The target was 5-hydroxyisourate hydrolase.

Target sequence: MNTITTHVLDTAVGKPATGVSISLEQHGSNGWQPVSKGSTDADGRIKDLTPQGLGAGQYRLVADLASFFAASGRETLYASAQIDFVLPEQGGHYHLPFLISPWSWSTYRGS

Starting minibinder: GVVKDTDDYRVIVNPDKNGRVSDIVLMMKKANKKTAEEVAKQLRERFDVKVTLYEEKEDKRIFILFIKPRKNPEEIATQILNQ

Here is the predicted structure of the unmutated complex.
Amino acid sequence: MNTITTHVLDTAVGKPATGVSISLEQHGSNGWQPVSKGSTDADGRIKDLTPQGLGAGQYRLVADLASFFAASGRETLYASAQIDFVLPEQGGHYHLPFLISPWSWSTYRGS
Amino acid sequence: GVVKDTDDYRVIVNPDKNGRVSDIVLMMKKANKKTAEEVAKQLRERFDVKVTLYEEKEDKRIFILFIKPRKNPEEIATQILNQ
Repeated sequence: MNTITTHVLDTAVGKPATGVSISLEQHGSNGWQPVSKGSTDADGRIKDLTPQGLGAGQYRLVADLASFFAASGRETLYASAQIDFVLPEQGGHYHLPFLISPWSWSTYRGS
Repeated sequence: GVVKDTDDYRVIVNPDKNGRVSDIVLMMKKANKKTAEEVAKQLRERFDVKVTLYEEKEDKRIFILFIKPRKNPEEIATQILNQ
């Protein structure tokens, strides 16, 4: 079984991004199905995002950027940011963070 | 966006609404806390910038410096990239 963590960092202010809605979904025969969701805490993290682990498959993390930036009165280009990824049958741990700002975002893979 | 990406570091230059430089991110991929703090100190001493250091808890070798120019962000970004 695989585990996933994420972390949202607001690069424009150099701080963790609190209150960002994150959805984890799995691609199946009938499209994308919900697996887990949460809101980032004061450290920009979601505790226990994958409580039962994840099998092999195609997944995505979807972060609601528009609501986050609107809450602080900031205009943005983005409705959401999305990381599509594939998990293998052999279990592992994957850290998939979002570095966000109003007019640019990126990700990287932590070890 | 990403303007440099090597095995050792990544530099991201983030735009404002008009596509001008707003801030810079320096991700150090193979560092320790002492080295990252020294780089942050040198940036503050050499440039008119605010620097915030973030320690990646999932990978203890990764350190992220959030660099916010106080003035002339285009010129400072150029100077930092020419380091």

All structures and outcomes described here were computational predictions about the interface, not measurements.

## Candidate 1

The swaps R10V and I64M together ranked about level with the starting design, which remained the baseline. On binder strand 2, valine lost the hydrogen bond from Arg10 to the backbone of target Thr107. On strand 5, methionine kept isoleucine's contact with target Tyr108 and also reached Leu9 and Leu99. The added nonpolar contact may have offset the lost bond.

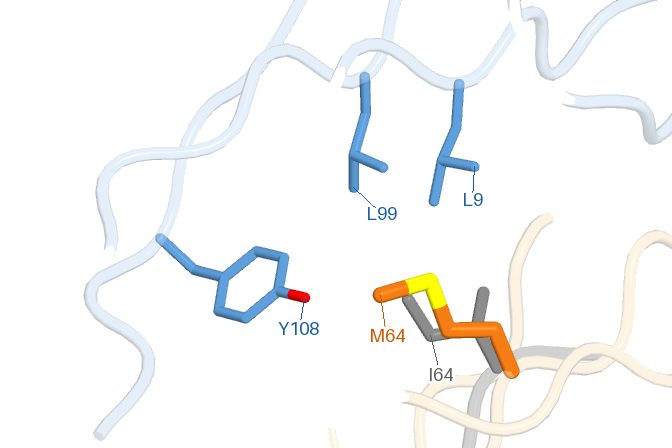
I64M beside target Leu9, Leu99 and Tyr108, with the old side chain gray, the new one orange and target residues blue. Here and below, any dashes link polar atoms that lie close in one sampled model; only those that persist from model to model count as bonds in the text.

## Candidate 2

E56D made no appreciable difference and was not kept. In this binder loop, the shorter aspartate preserved both the negative charge and the hydrogen bond to target Tyr108. Nearby, target Arg45 traded contact with the like-charged binder Lys57 for a salt bridge to binder Glu58, without evident benefit.

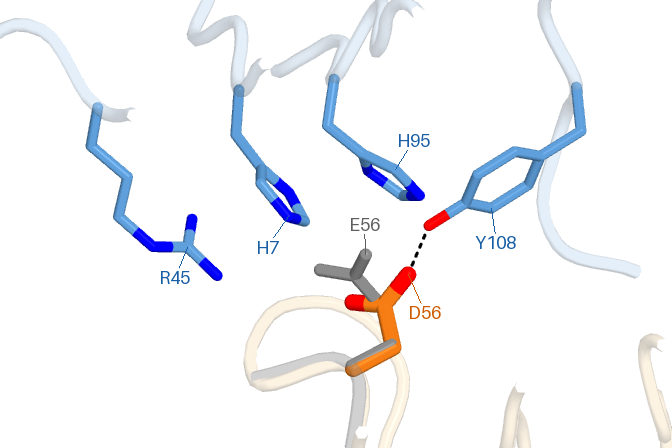
E56D with target His7, Arg45, His95 and Tyr108.

## Candidate 3

With D23N and D59V, the design ranked better and became the baseline. On binder strand 3, Asp23 had only grazed target Thr11 and Ala12, whereas asparagine, whose amide can donate hydrogen bonds, bonded to the Thr11 backbone. At binder loop position 59, valine gave up aspartate's bond to target Ser111 and rested against His95 and Gly110. Other contacts shifted too, including a new bond from the binder's Gly1 backbone to target Ser104. Either swap could have supplied the gain.

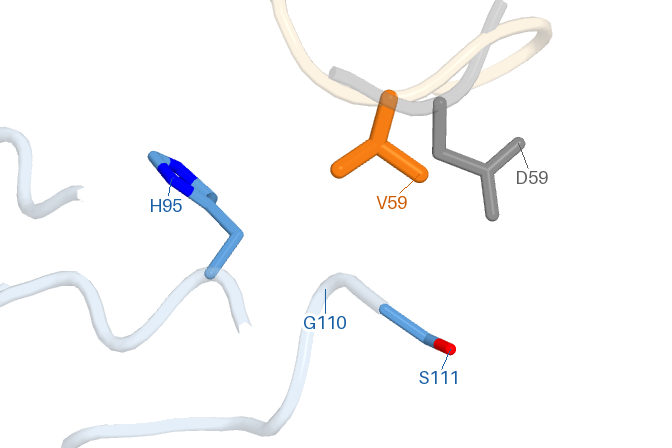
D59V near target His95, Gly110 and Ser111.

## Candidate 4

K68F ranked better and was carried forward. Lys68, on binder strand 5, had made no lasting contact, while phenylalanine lay against target Ala12 and Val13. Its ring probably suited these small nonpolar loop residues better than a flexible, charged side chain did.

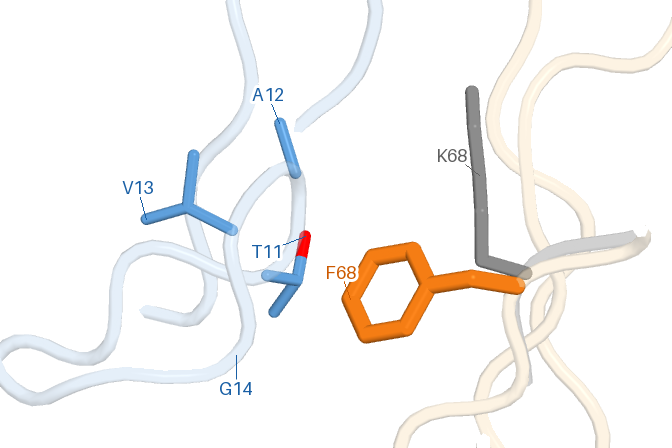
K68F alongside target Thr11, Ala12, Val13 and Gly14.

## Candidate 5

Combining V25S with E58L produced a worse ranking, and both were dropped. On binder strand 3, serine scarcely reached target Thr11, which valine had covered. In the binder loop, Glu58 had hydrogen-bonded to target Thr5 and leaned on His95, but leucine lay against target Arg45 instead. Lost packing, the lost bond or both could have been responsible.

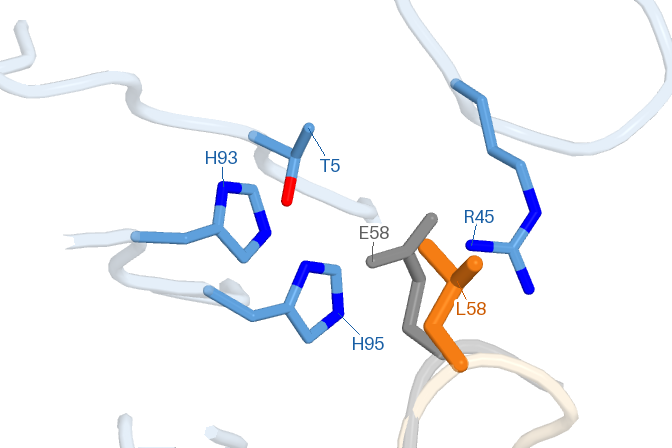
E58L among target Thr5, Arg45, His93 and His95.

## Candidate 6

R10Q and P15Q, both on binder strand 2, ranked far worse than the baseline. Gln10 lacked arginine's bond to the backbone of target Thr107. Pro15 had nestled against target Trp103 and Ser104, whereas glutamine only brushed Trp103. Because candidate 1 had tolerated losing the Thr107 bond, proline seemed the costlier loss, although neither swap was tested alone.

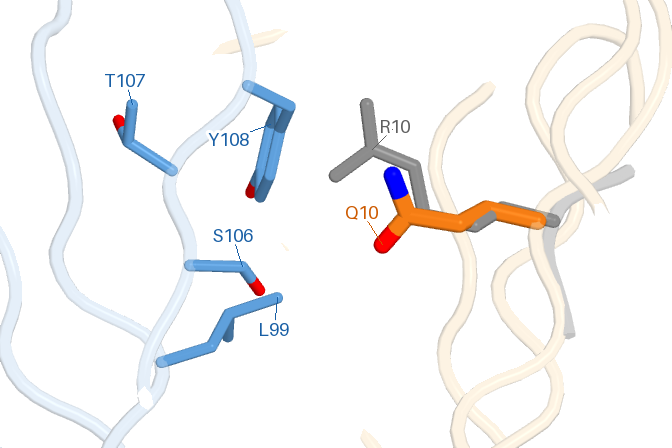
R10Q with target Leu99, Ser106, Thr107 and Tyr108.

## Candidate 7

The pair I12T and N23S ranked worse and was discarded. Ile12, on binder strand 2, had made only glancing contact with target Leu99 and Ser106, and threonine made none consistently. Binder Ser23 lost asparagine's bond to the target Thr11 backbone, perhaps because serine was too short. Bonds from binder Gly1 to target Ser104 and from binder Asn14 to target Ser101 also disappeared.

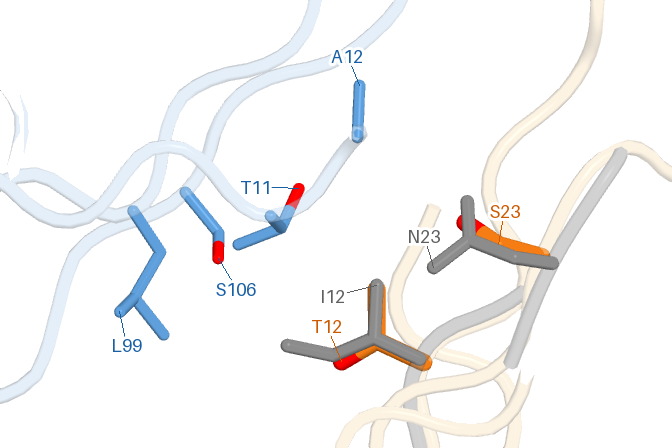
N23S and I12T with target Thr11, Ala12, Leu99 and Ser106.

## Candidate 8

Restoring two starting residues through V59D and F68K made the design rank worse, so the baseline stood. Binder Asp59 recovered its bond to target Ser111 in place of valine's packing, while binder Lys68 left target Ala12 and Val13 uncovered. Given candidate 4, losing the ring was the likely cause. A new salt bridge from binder Lys57 to target Asp43 did not make up the difference.

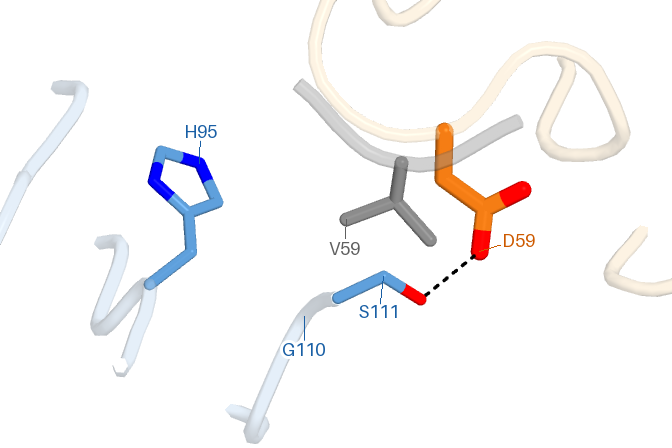
V59D beside target His95, Gly110 and Ser111.

## Candidate 9

Y54N left the ranking essentially unchanged and was not adopted. Tyr54, on binder strand 4, had hydrogen-bonded to target His7 and lain against His7, Leu9 and Pro16. Asparagine retained only Leu9. Binder Glu56 picked up target His95 and Tyr108, suggesting that a neighbor could compensate for the missing ring.

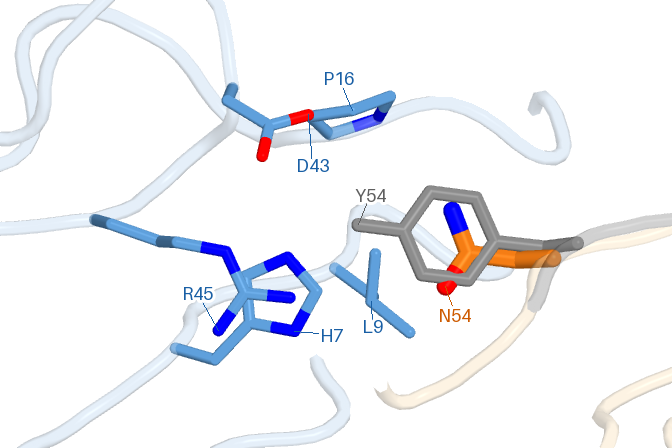
Y54N with target His7, Leu9, Pro16, Asp43 and Arg45.

## Candidate 10

On its own, F66Q ranked far worse and was rejected. Phe66, on binder strand 5, had covered target Thr11 and Gly14, while glutamine touched Leu9 and Gly14. Several other contacts rearranged, with binder Tyr54 losing target Pro16. A long, polar amide may have been a poor fit where the flat, nonpolar ring had sat.

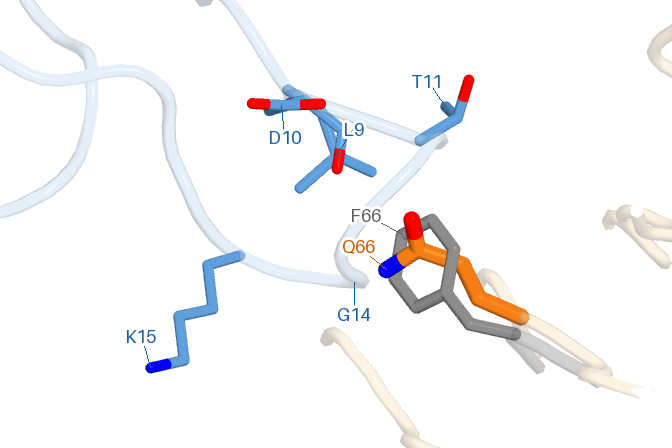
F66Q near target Leu9, Thr11 and Gly14.

## Candidate 11

The candidate carrying P15W and M27V ranked far worse, leaving the baseline in place. Despite its size, binder Trp15 hardly met target Trp103, where the compact proline had fitted closely. On binder strand 3, valine lost methionine's contact with target Tyr108, probably for lack of reach. Replacing Pro15 had again accompanied a large drop, though again with a second swap present.

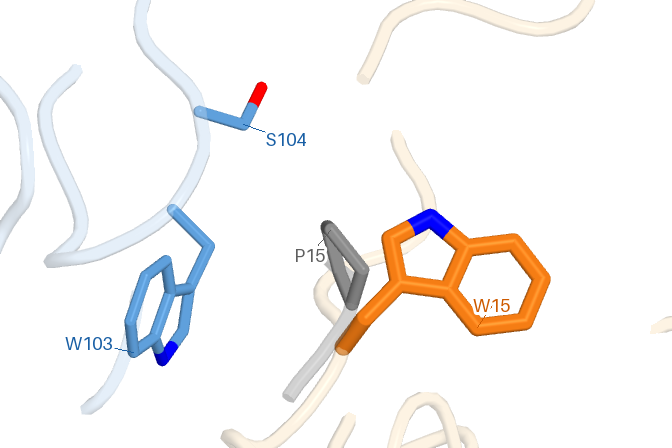
P15W beside target Trp103 and Ser104.

## Candidate 12

Y54E ranked on a par with the baseline and was set aside. Of the binder tyrosine's target partners, glutamate kept only Pro16, while binder Glu56 settled against target His7 and His95. As with asparagine, tyrosine's extensive contacts appeared replaceable.

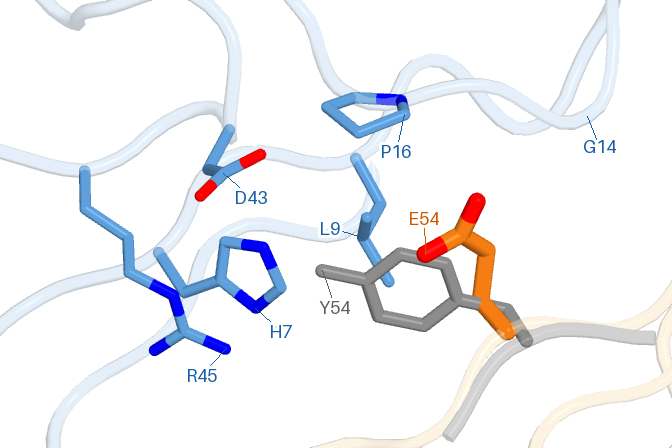
Y54E with target His7, Leu9, Gly14 and Pro16.

## Candidate 13

The charge reversal K17E ranked worse and was dropped. In a binder loop, Lys17 had formed a salt bridge with target Glu75 while resting on Trp103. Glutamate still touched Trp103 but put a negative charge beside Glu75. Turning attraction into repulsion most likely explained the result.

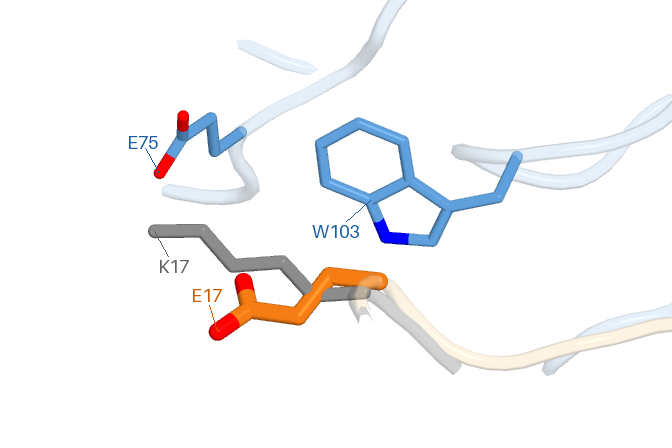
K17E next to target Glu75 and Trp103.

## Candidate 14

Together, Y54L and F66T ranked about the same as the baseline, and neither was kept. Binder Leu54 lost target His7 and Leu9 but lay against Lys15 and Pro16. Binder Thr66 kept target Gly14 without Thr11, and binder Glu56 gained contacts with target His7, Arg45 and His95. The ring at position 66 was therefore dispensable here: perhaps compact threonine fitted better than glutamine had, or the accompanying changes compensated.

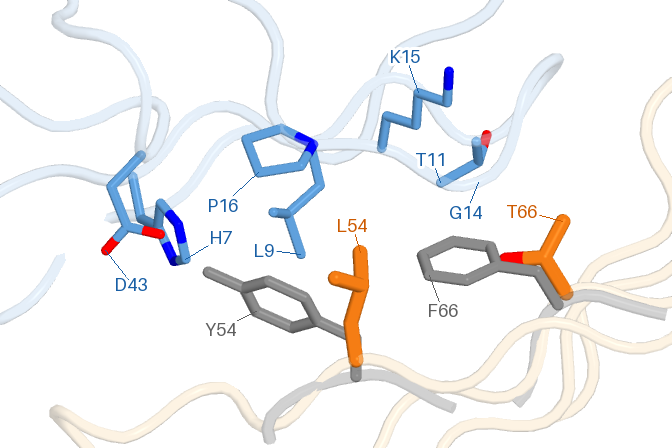
Y54L and F66T with target His7, Leu9, Thr11, Gly14, Lys15 and Pro16.

## Candidate 15

T52I with R61G ranked better, giving a new baseline. On binder strand 4, Thr52 had skimmed target Gly14, and isoleucine merely skimmed Val13 and Gly14. At binder loop position 61, neither arginine nor glycine held a steady contact. The contacts did not explain this gain or show which swap produced it.

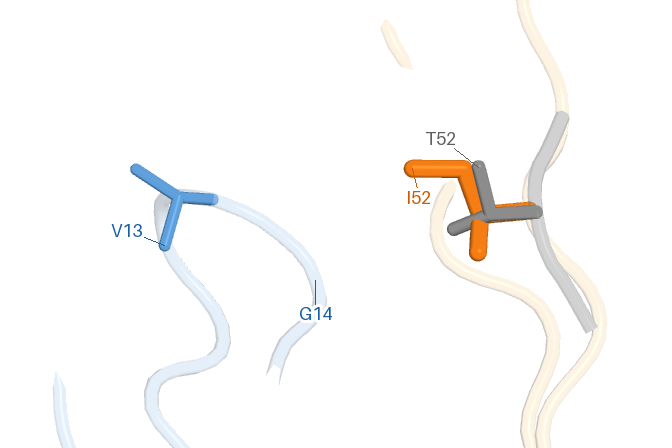
T52I near target Val13 and Gly14.

## Candidate 16

A worse ranking followed N14E and E56D, so both were discarded. On binder strand 2, Glu14 kept asparagine's bonds to target Thr11 and Ser101. Binder Asp56 retained the salt bridge that Glu56 now made with target Arg45, but switched its hydrogen bond from His7 to Tyr108. Binder Gly1 lost target Ser104. Since E56D alone had been neutral in the starting design, the added charge at position 14 was a plausible but unproven cause.

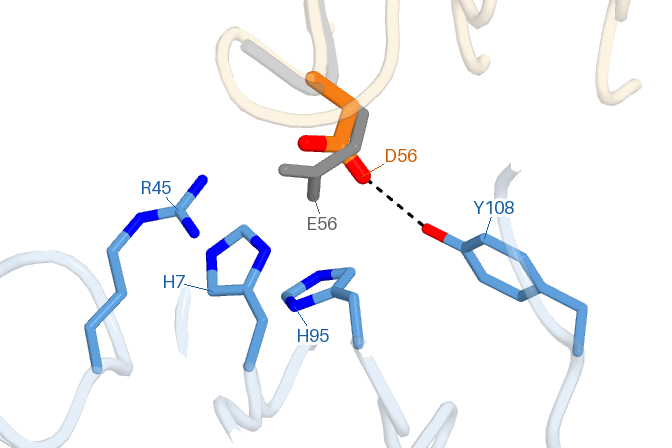
E56D among target His7, Arg45, His95 and Tyr108.

## Candidate 17

F68N ranked worse, and phenylalanine stayed. Binder Asn68 hydrogen-bonded to the backbone of target Ala12 but surrendered the ring's packing against Ala12 and Val13. Binder Glu58 also lost its links to target Arg45 and His93. Like the lysine result, this suggested that nonpolar coverage was worth more here than a polar group.

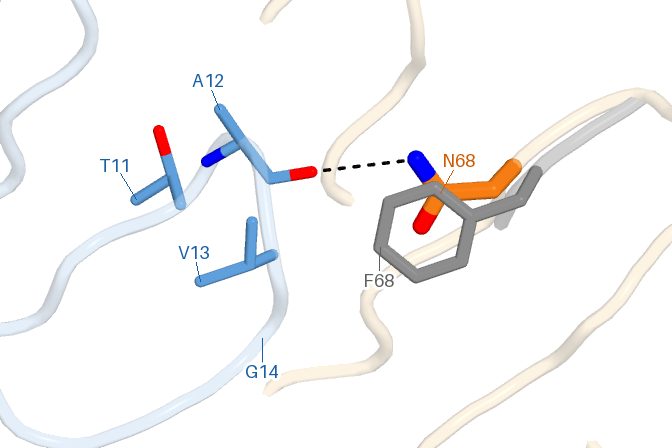
F68N alongside target Thr11, Ala12, Val13 and Gly14.

## Candidate 18

Tested alone, V59D ranked level with the baseline and was not retained. Binder Asp59 left target His95, kept Gly110 and formed hydrogen bonds with Ser111, apparently an even trade. This pointed toward D23N for the gain in candidate 3 and F68K for the loss in candidate 8, although the baselines differed.

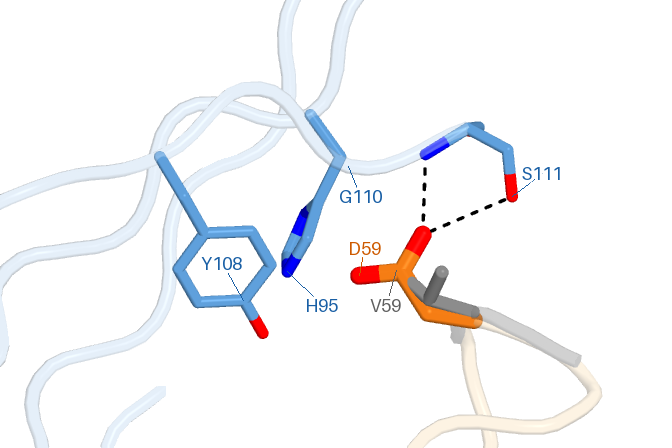
V59D with target His95, Tyr108, Gly110 and Ser111.

## Candidate 19

N23H and E58S brought no clear change in rank, and the baseline held. Binder His23 preserved the bond to the target Thr11 backbone, bonded to its side chain too, and rested on Thr11 and Ala12. Binder Ser58 lost target Thr5 and His93, kept His95, and met Arg45 with a hydrogen bond instead of a salt bridge. The effects may have cancelled, or both may have been small.

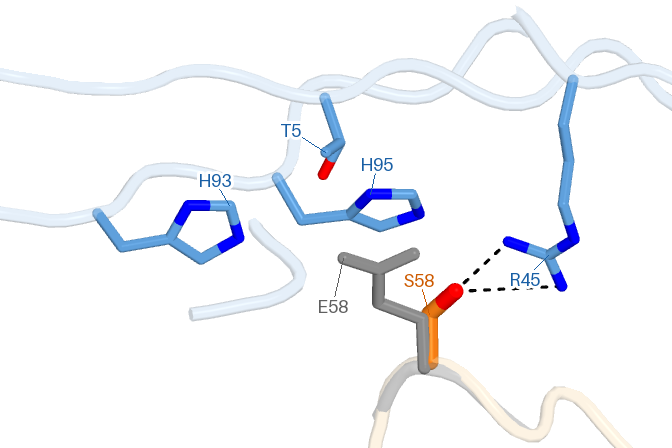
E58S among target Thr5, Arg45, His93 and His95.

## The resulting design

Candidate 15 was the best overall. Carrying D23N, T52I, D59V, R61G and K68F, it ranked far better than the starting design, and its interface was predicted with confidence.

Final sequence: GVVKDTDDYRVIVNPDKNGRVSNIVLMMKKANKKTAEEVAKQLRERFDVKVILYEEKEVKGIFILFIFPRKNPEEIATQILNQ

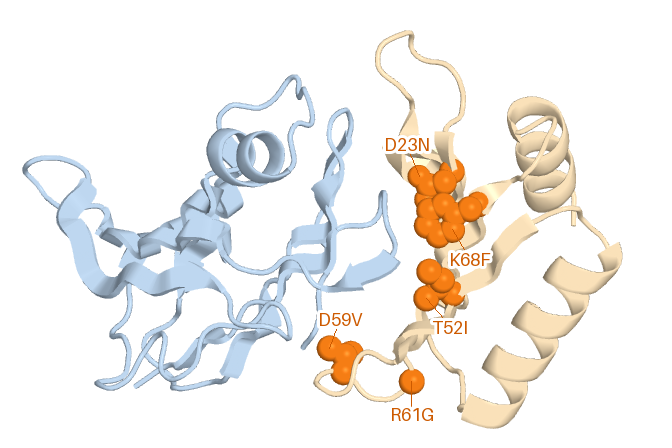
The whole final complex, with the target pale blue, the binder pale orange and side chains that differ from the start as orange spheres.

## What the target wanted from a binder

Along the target stretch from Thr11 to Gly14, the predictions favored nonpolar coverage combined with well-placed hydrogen bonds. The clearest case was binder Phe68 over target Ala12 and Val13, where lysine and asparagine both ranked worse. Binder position 66 favored phenylalanine over glutamine, although threonine was tolerated alongside Leu54. Paired swaps suggested, less firmly, keeping the binder's nonpolar Val25, its uncharged Asn14, and asparagine or histidine at position 23 to reach the target Thr11 backbone.

Around target Trp103 and Glu75, the predictions favored a positive side chain at binder position 17, with an acid best avoided, and probably the compact Pro15. Binder Met27 against target Tyr108 may also have mattered. Binder Ile52 and Gly61 helped as a pair for unexplained reasons, while positions 54 and 59 accepted quite different side chains. Overall, the predictions favored covering the target's small nonpolar loop residues and complementing its Glu75, while avoiding glutamine at binder position 66, polar residues at 68 and, probably, larger replacements for Pro15.